Substitutions in a nanobody against an actinomycete 2Fe-2S protein

The target is a 2Fe-2S iron-sulfur cluster-binding protein from Actinomycetes: MTSGAGSPGRSPRPDGPAPHQPAGPPGSGPEVSFARSGLTVPWNDAQESLLELAEACDVPVKWSCRTGVCHTCELALMSGTVNYSPDPVEPPAEGNILICCSKPAGGIVLDL

The starting nanobody, numbered sequentially along its chain: EVQLVESGGGLVQAGGSLRLSCVASGIILEDELIAWYRQPPGNERDWVATIYLEKTLYADSVKGRFTVSRDNAKNTLYLQMNSLEPEDTATYYCWDLWNRIWGQGTLVTVSS

This is the structural model for those sequences.
């Protein structure tokens, strides 16, 4: 039995699971939309970063350092704003964010 | 009632072109995150392209060959498909992320 109406398509990674809502109760925070994966997920304050949320949803991500130093987790923020903890050593390119050290400040749409 | 209705599918020879349409009612497409997906025969749905505001995203397999666009006056989304290959044979669907609504699909068959 499928939970929820209208599942998105298969994950961009052919061998990985399809993107899905995270396990457990939904969060009460702002909506995070993944534009490539076709998901909208309420932010859960238990997550330490947008990278962790994406991983919990099996949304394909790239990362290396997880600390905001190497910018491997840099991607386009299509709308909305984020807060950093910690602030990046160098800011990302205009229009981009580092998901490994950021949380949504309100509703956001990510190029994921 | 929100509805998405795809059209424009058909039989085309490899190397040819088709333009698909997705007409929406009950929503204003300009404000939505809308994607094209496709389901090849006997396979799962695969993400093809997304449009949100003025930003467009494409799967690697179609980048450079397919173009998504929106006519806000007609509340219609288009998928222009050029340089079609037999591997593009699929039923093509629109997906509205926030309303979680699929269209009924339109079949594209690319013959060699």
């Amino acid at each position: 039995m499928t939970s929820g109406a209208g599942s998105p398509g298969r994950s961009p990674r052919p061998d990985g699971p399809a993107p899905h809502q995270p396990a457990g109760p939904p969060g009460s925070g702002p909506e995070v939309s993944f534009a490539r994966s076709g998901l909208t997920v309420p932010w859960n304050d238990a997550q330490e970063s947008l990278l962790e949320l994406a991983e919990a949803c099996d949304v394909p991500v790239k990362w290396s350092c997880r600390t905001g130093v190497c910018h491997t987790c840099e991607l386009a923020l299509m709308s909305g704003t984020v807060n950093y903890s910690p602030d990046p050593v160098e800011p990302p390119a205009e229009g981009n964010i580092l998901i490994c050290c950021s949380k949504p400040a309100g509703g956001i749409v990510l190029d994921l | 009632e929100v509805q998405l209705v795809e059209s424009g599918g058909g039989l085309v020879q490899a190397g040819g072109s088709l333009r698909l349409s997705c007409v929406a009612s009950g929503i204003i497409l300009e404000d939505e995150l809308i994607a094209w997906y496709r389901q090849p025969p006997g396979n799962e749905r695969d993400w093809v392209a997304t449009i949100y505001l003025e930003k467009t995203l494409y799967a690697d397999s179609v980048k450079g060959r397919f173009t998504v666009s929106r006519d806000n006056a007609k509340n219609t989304l288009y998928l222009q498909m050029n340089s079609l290959e037999p591997e593009d044979t699929a039923t093509y669907y629109c997906w509205d992320l926030w309303n979680r609504i699929w269209g009924q699909g339109t079949l594209v068959t690319v013959s060699s």

All structures and outcomes here are computed predictions, unverified by experiment.

How does the Tyr52Arg mutant bind compared with the starting design, our first baseline?

Result: Far more weakly, by prediction. In CDR2, Tyr52 lies against target Met78, Ser79 and Val109 and hydrogen-bonds to Ser79. The mutant finds no reliable placement, perhaps because flexible, charged arginine suits this largely nonpolar patch poorly.

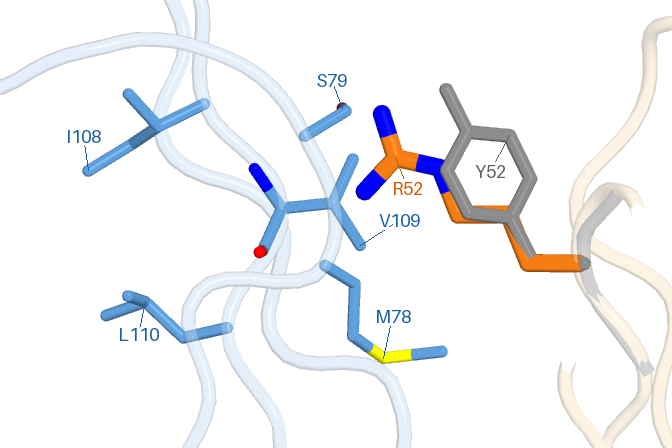
Tyr52Arg overlaid on the baseline pose near target Met78, Ser79 and Val109, with the old side chain gray, the new orange and the target blue. Here and below, any dashes link polar atoms that lie close in one sampled model; a bond that most other predictions lack is treated as absent in the text.

Would the mutant with Trp98Phe and Asn99Arg, both in CDR3, lose grip?

Result: No, its predicted grip tightens. Phe98 keeps tryptophan's contact with target Val109 but gives up Ser33 and Thr40. Position 99 makes no lasting contact either way. The binder's Trp95 and Leu97 gain hydrogen bonds to target Gly38 and Thr40, which may outweigh several lost contacts. The pair enters the baseline.

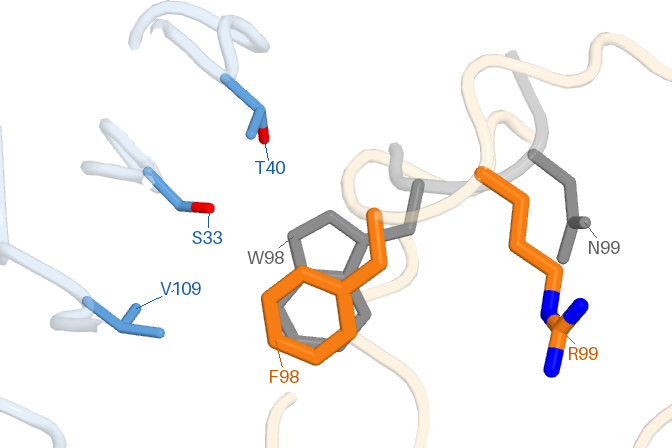
Trp98Phe and Asn99Arg, with target Ser33, Thr40 and Val109.

Is binding worse or better with Leu33Ile, Lys55Ile and Leu97Gln?

Result: Predicted to be far worse, with no dependable complex. The original residues touch target Val109, Met78 and Gly38, respectively. Branching near the backbone at 33 or polarity at 97 could spoil the fit, but the effects cannot be separated.

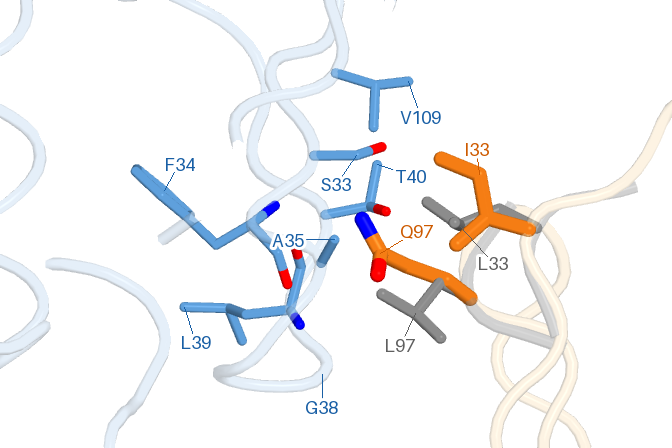
Leu97Gln and Leu33Ile overlaid on the baseline pose near target Gly38 and Val109.

How does binding compare with Leu53Lys, Leu97Ile and Arg100Gln?

Result: It is modelled as tighter, and all three join the baseline. As the binder shifts, Ile97 keeps leucine's contacts with target Gly38 and Thr40 and adds Ala35 and Leu39, plausibly a fuller nonpolar fit. Gln100 trades arginine's bonds to target Glu31 and Thr40 for a hydrogen bond to the Gly38 backbone. Position 53 has no stable contact before or after. The credit belongs to the set.

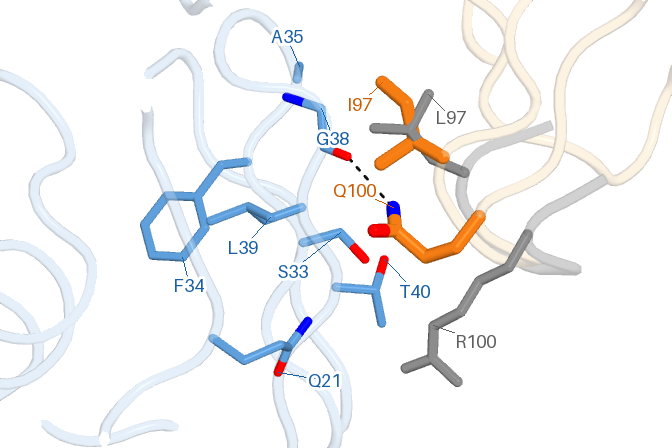
Leu97Ile and Arg100Gln, with target Ala35, Gly38, Leu39 and Thr40.

Would Tyr52Phe loosen the grip?

Result: No, the computed grip stays about the same, and Tyr52 is retained. Both rings rest against target Ser79 and Val109. Tyrosine's hydrogen bond to Ser79 is already absent in this baseline, so its hydroxyl appears dispensable.

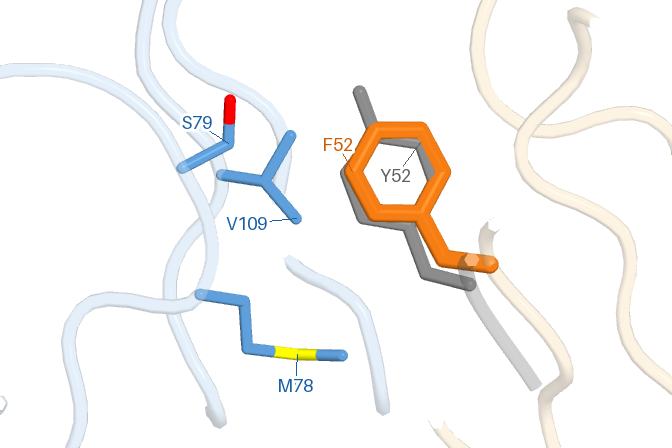
Tyr52Phe beside target Met78, Ser79 and Val109.

Is binding worse or better with Leu57Glu and Ile97Trp?

Result: Much worse in the model, which cannot place the mutant reliably. Leu57, in CDR2, touches target Met78 and Asp111, where glutamate could meet charge repulsion. Tryptophan may also be too bulky for isoleucine's place by target Gly38.

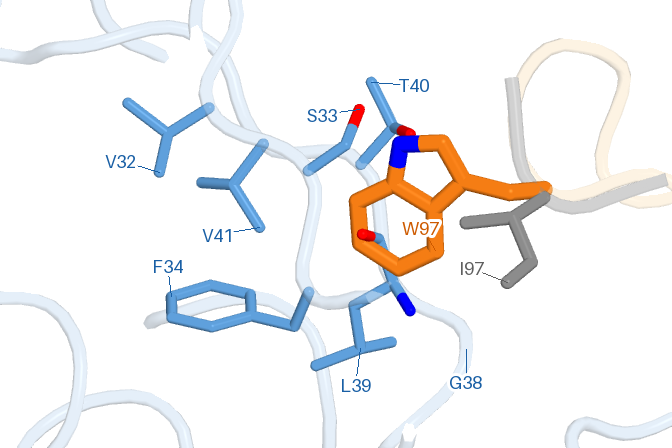
Ile97Trp overlaid on the baseline pose near target Gly38, Leu39 and Thr40.

How does the mutant with Tyr52His and Tyr58Phe bind?

Result: About as the baseline does, by prediction, so neither is adopted. His52 replaces tyrosine's contacts with target Ser79 and Val109 with a hydrogen bond to Ser79, apparently an even trade. Either ring at 58 only grazes target Arg36.

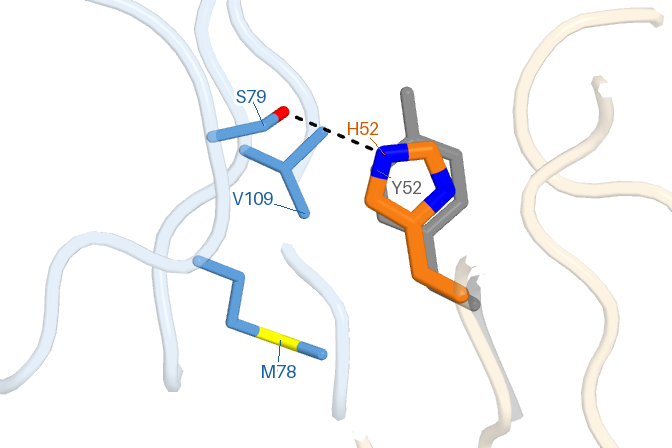
Tyr52His beside target Met78, Ser79 and Val109.

Would Thr50Gln, Trp95Gln and Phe98Leu weaken the hold?

Result: Yes, the predicted hold weakens greatly, and no convincing pose emerges. Thr50, in CDR2, and Trp95 hydrogen-bond to the target backbone at Ala35 and Gly38, while Phe98 meets Ser33 and Val109. Glutamine can donate such bonds, but perhaps not with the required geometry.

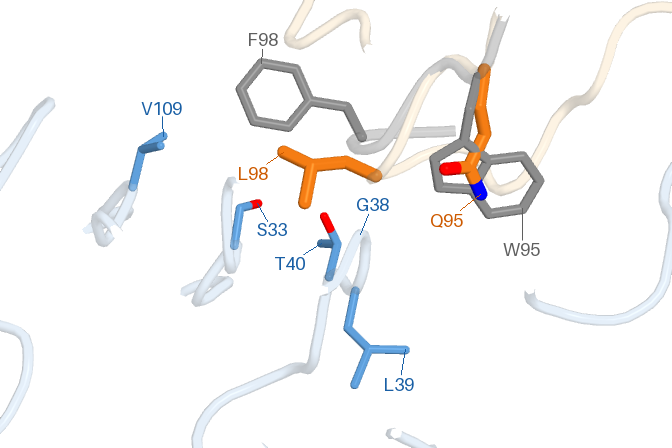
Phe98Leu and Trp95Gln overlaid on the baseline pose near target Ser33, Gly38 and Val109.

Is binding worse or better with Thr50Asn and Gln100Tyr?

Result: Far worse, as computed, with the binder's position uncertain. Both original side chains bond to the target backbone, at Ala35 and Gly38. Asparagine lacks threonine's hydroxyl and methyl, and tyrosine is bulkier than glutamine, so either could disrupt an anchor.

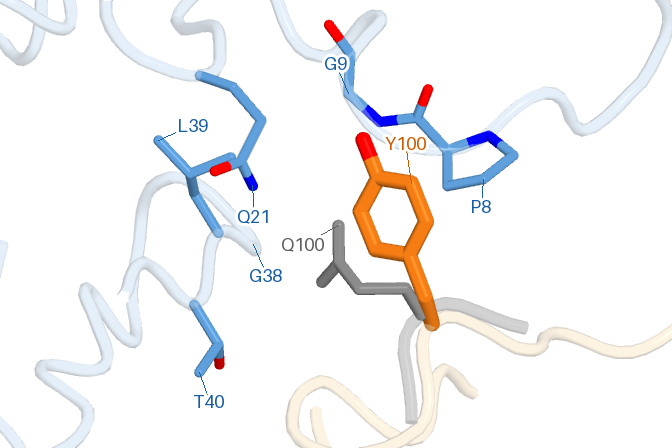
Gln100Tyr near target Gln21, Gly38 and Leu39.

How does the Leu33His mutant compare with the baseline?

Result: It is predicted to bind far more weakly, without a trustworthy pose. Leu33, in CDR1, nestles against target Ala35 and Val109. These nonpolar neighbours probably accommodate a rigid, polar ring poorly.

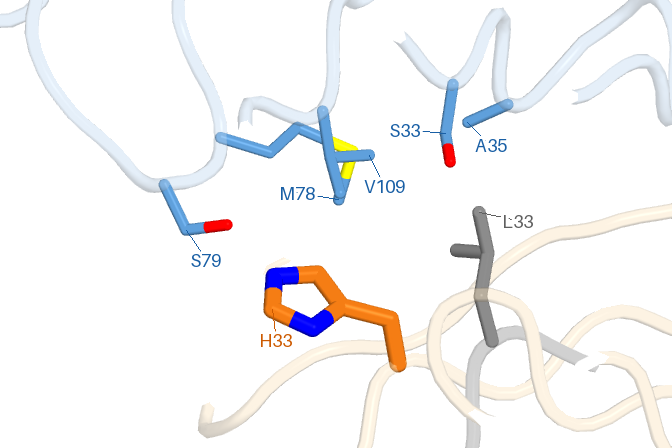
Leu33His near target Ala35 and Val109.

Would Ile97Leu, Phe98Trp and Gln100Arg loosen the grip?

Result: Yes, the modelled grip loosens with these three starting residues restored. Leu97 lacks isoleucine's contact with target Leu39, Trp98 bonds to Ser33 but leaves Val109, and Arg100 bonds to the backbone of Thr40 instead of Gly38. The binder's Leu33 and Tyr52 also lose contacts, suggesting poorer nonpolar packing overall.

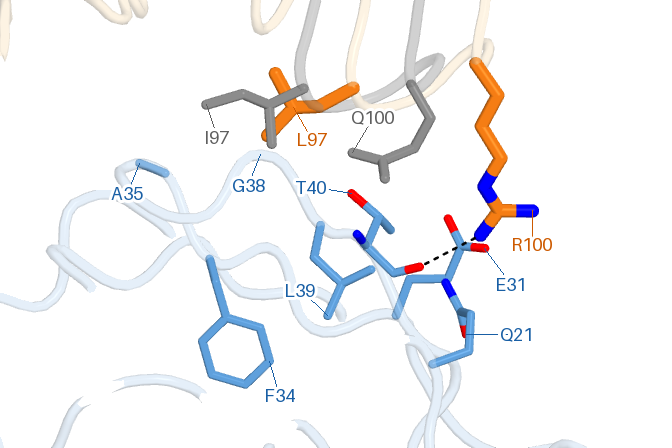
Ile97Leu and Gln100Arg, with target Gly38, Leu39 and Thr40.

Is binding worse or better with Tyr52Leu and Ile97Ser?

Result: Predicted to be much worse, and the complex is poorly defined. Leucine removes the ring facing target Ser79 and Val109. Serine likely leaves a gap where isoleucine meets target Ala35, Gly38 and Leu39. Either could be responsible.

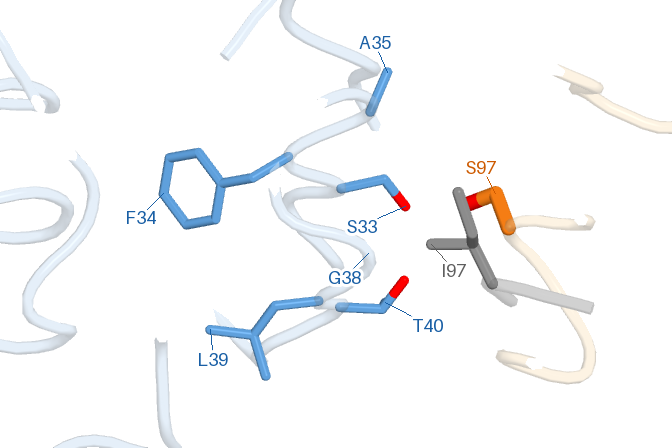
Ile97Ser near target Ala35, Gly38 and Leu39.

How does binding compare with Leu33Arg, Thr50Ser and Phe98Leu?

Result: It is computed to be far weaker, with no credible placement. The original residues together cover target Ala35 and Val109. Introducing charge at 33, removing a methyl at 50 and losing the ring at 98 could each undermine that cluster.

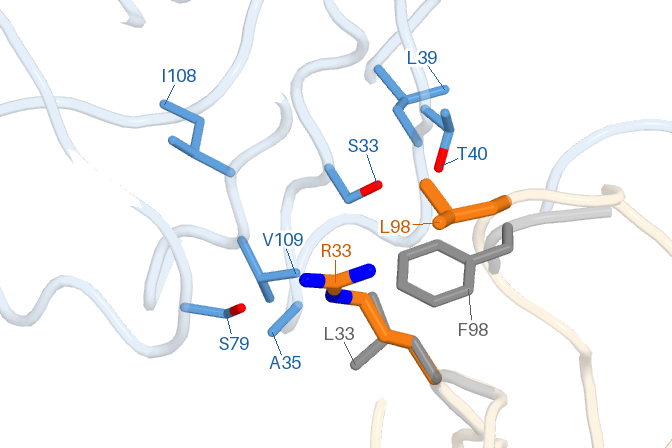
Leu33Arg and Phe98Leu overlaid on the baseline pose near target Ser33, Ala35 and Val109.

Would the Phe98Gln mutant lose grip?

Result: No, its predicted grip is about unchanged, and Phe98 stays. Glutamine exchanges the ring's contacts with target Ser33 and Val109 for a hydrogen bond to Ser33. The binder shifts, and its Tyr52 regains contact with target Met78 and a bond to Ser79, which may compensate.

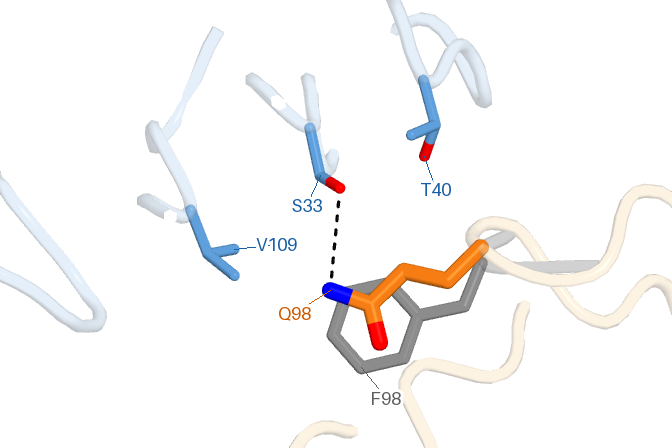
Phe98Gln beside target Ser33, Thr40 and Val109.

Is binding worse or better with Phe98Asn?

Result: Worse, in the model. Asparagine hydrogen-bonds to target Ser33 and Thr40 but gives up Val109, and the binder's Leu33 loses target Ala35. The shorter amide may pull the binder into a poorer fit, without the compensation seen with glutamine.

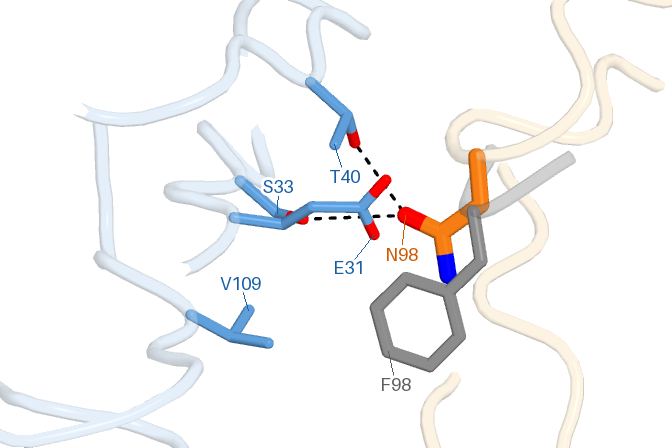
Phe98Asn beside target Ser33, Thr40 and Val109.

How does the Ile34Met mutant bind compared with the baseline?

Result: More tightly, by prediction, and it becomes the baseline. Neither side chain at this CDR1 position steadily touches the target. The binder shifts, its Leu57 gaining contact with target Arg36 while its Tyr37 loses a bond to that residue's backbone. The benefit is presumably indirect, and the contacts do not clearly explain it.

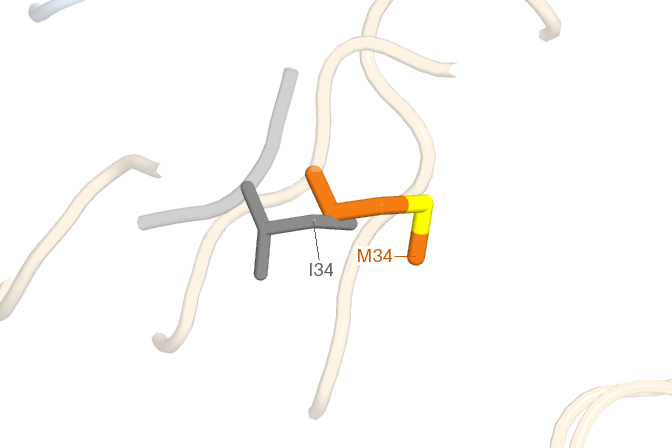
Ile34Met, with no target residue close enough to draw.

Would Ala59Leu, Ile97Met and Phe98His weaken the hold?

Result: Yes, the computed hold is far weaker. Position 59 stays off the target, and Met97 keeps isoleucine's contacts. His98 bonds to target Ser33 and touches Thr40 but leaves Val109, while the binder's Leu33 and Gln100 lose target Ala35 and Leu39. Poorer packing may contribute, though it does not fully explain so large a drop.

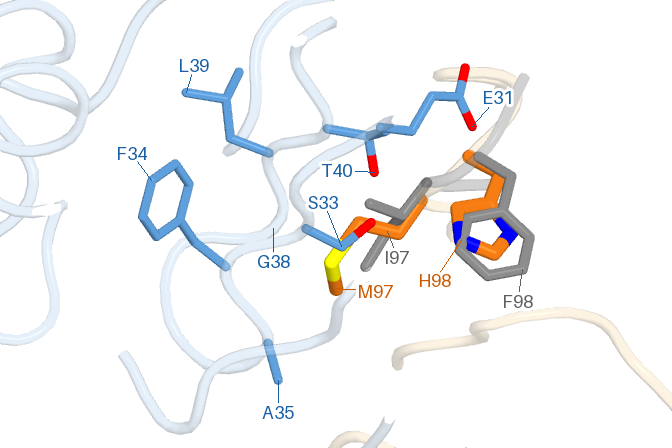
Ile97Met and Phe98His, with target Ser33, Ala35, Leu39 and Thr40.

The best design carries Ile34Met, Leu53Lys, Leu97Ile, Trp98Phe, Asn99Arg and Arg100Gln, and is predicted to bind far better than the start, with a confidently modelled interface: EVQLVESGGGLVQAGGSLRLSCVASGIILEDELMAWYRQPPGNERDWVATIYKEKTLYADSVKGRFTVSRDNAKNTLYLQMNSLEPEDTATYYCWDIFRQIWGQGTLVTVSS

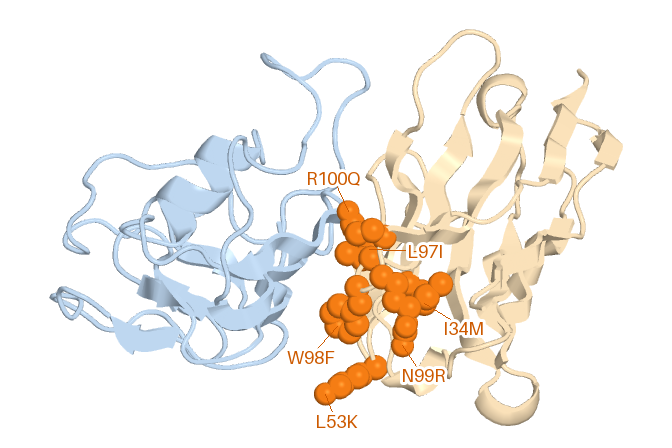
The final complex, with the target pale blue, the binder pale orange and the substituted side chains as orange spheres.

What does this target want from a binder?

The predictions favor nonpolar cover for target Ala35, Met78 and Val109, combined with hydrogen bonds to the target's exposed backbone. The binder's Leu33, Leu57 and Ile97 supply aliphatic packing. Its Thr50, Lys55, Trp95 and Gln100 bond to the backbone at target Ala35, Met78 and Gly38, and Ile97's own backbone bonds to Thr40. Several of these preferences rest on combined substitutions, so their individual weight is uncertain.

Binder position 52 appears to want a ring, with tyrosine, phenylalanine and histidine all serving. Position 98 does well with phenylalanine or glutamine, and methionine is favored at 34, away from the interface.

The predictions argue against histidine at binder position 33, arginine at 52 and asparagine at 98. More tentatively, they discourage replacing Thr50, putting an acid at 57, or placing a polar or very bulky side chain at 97.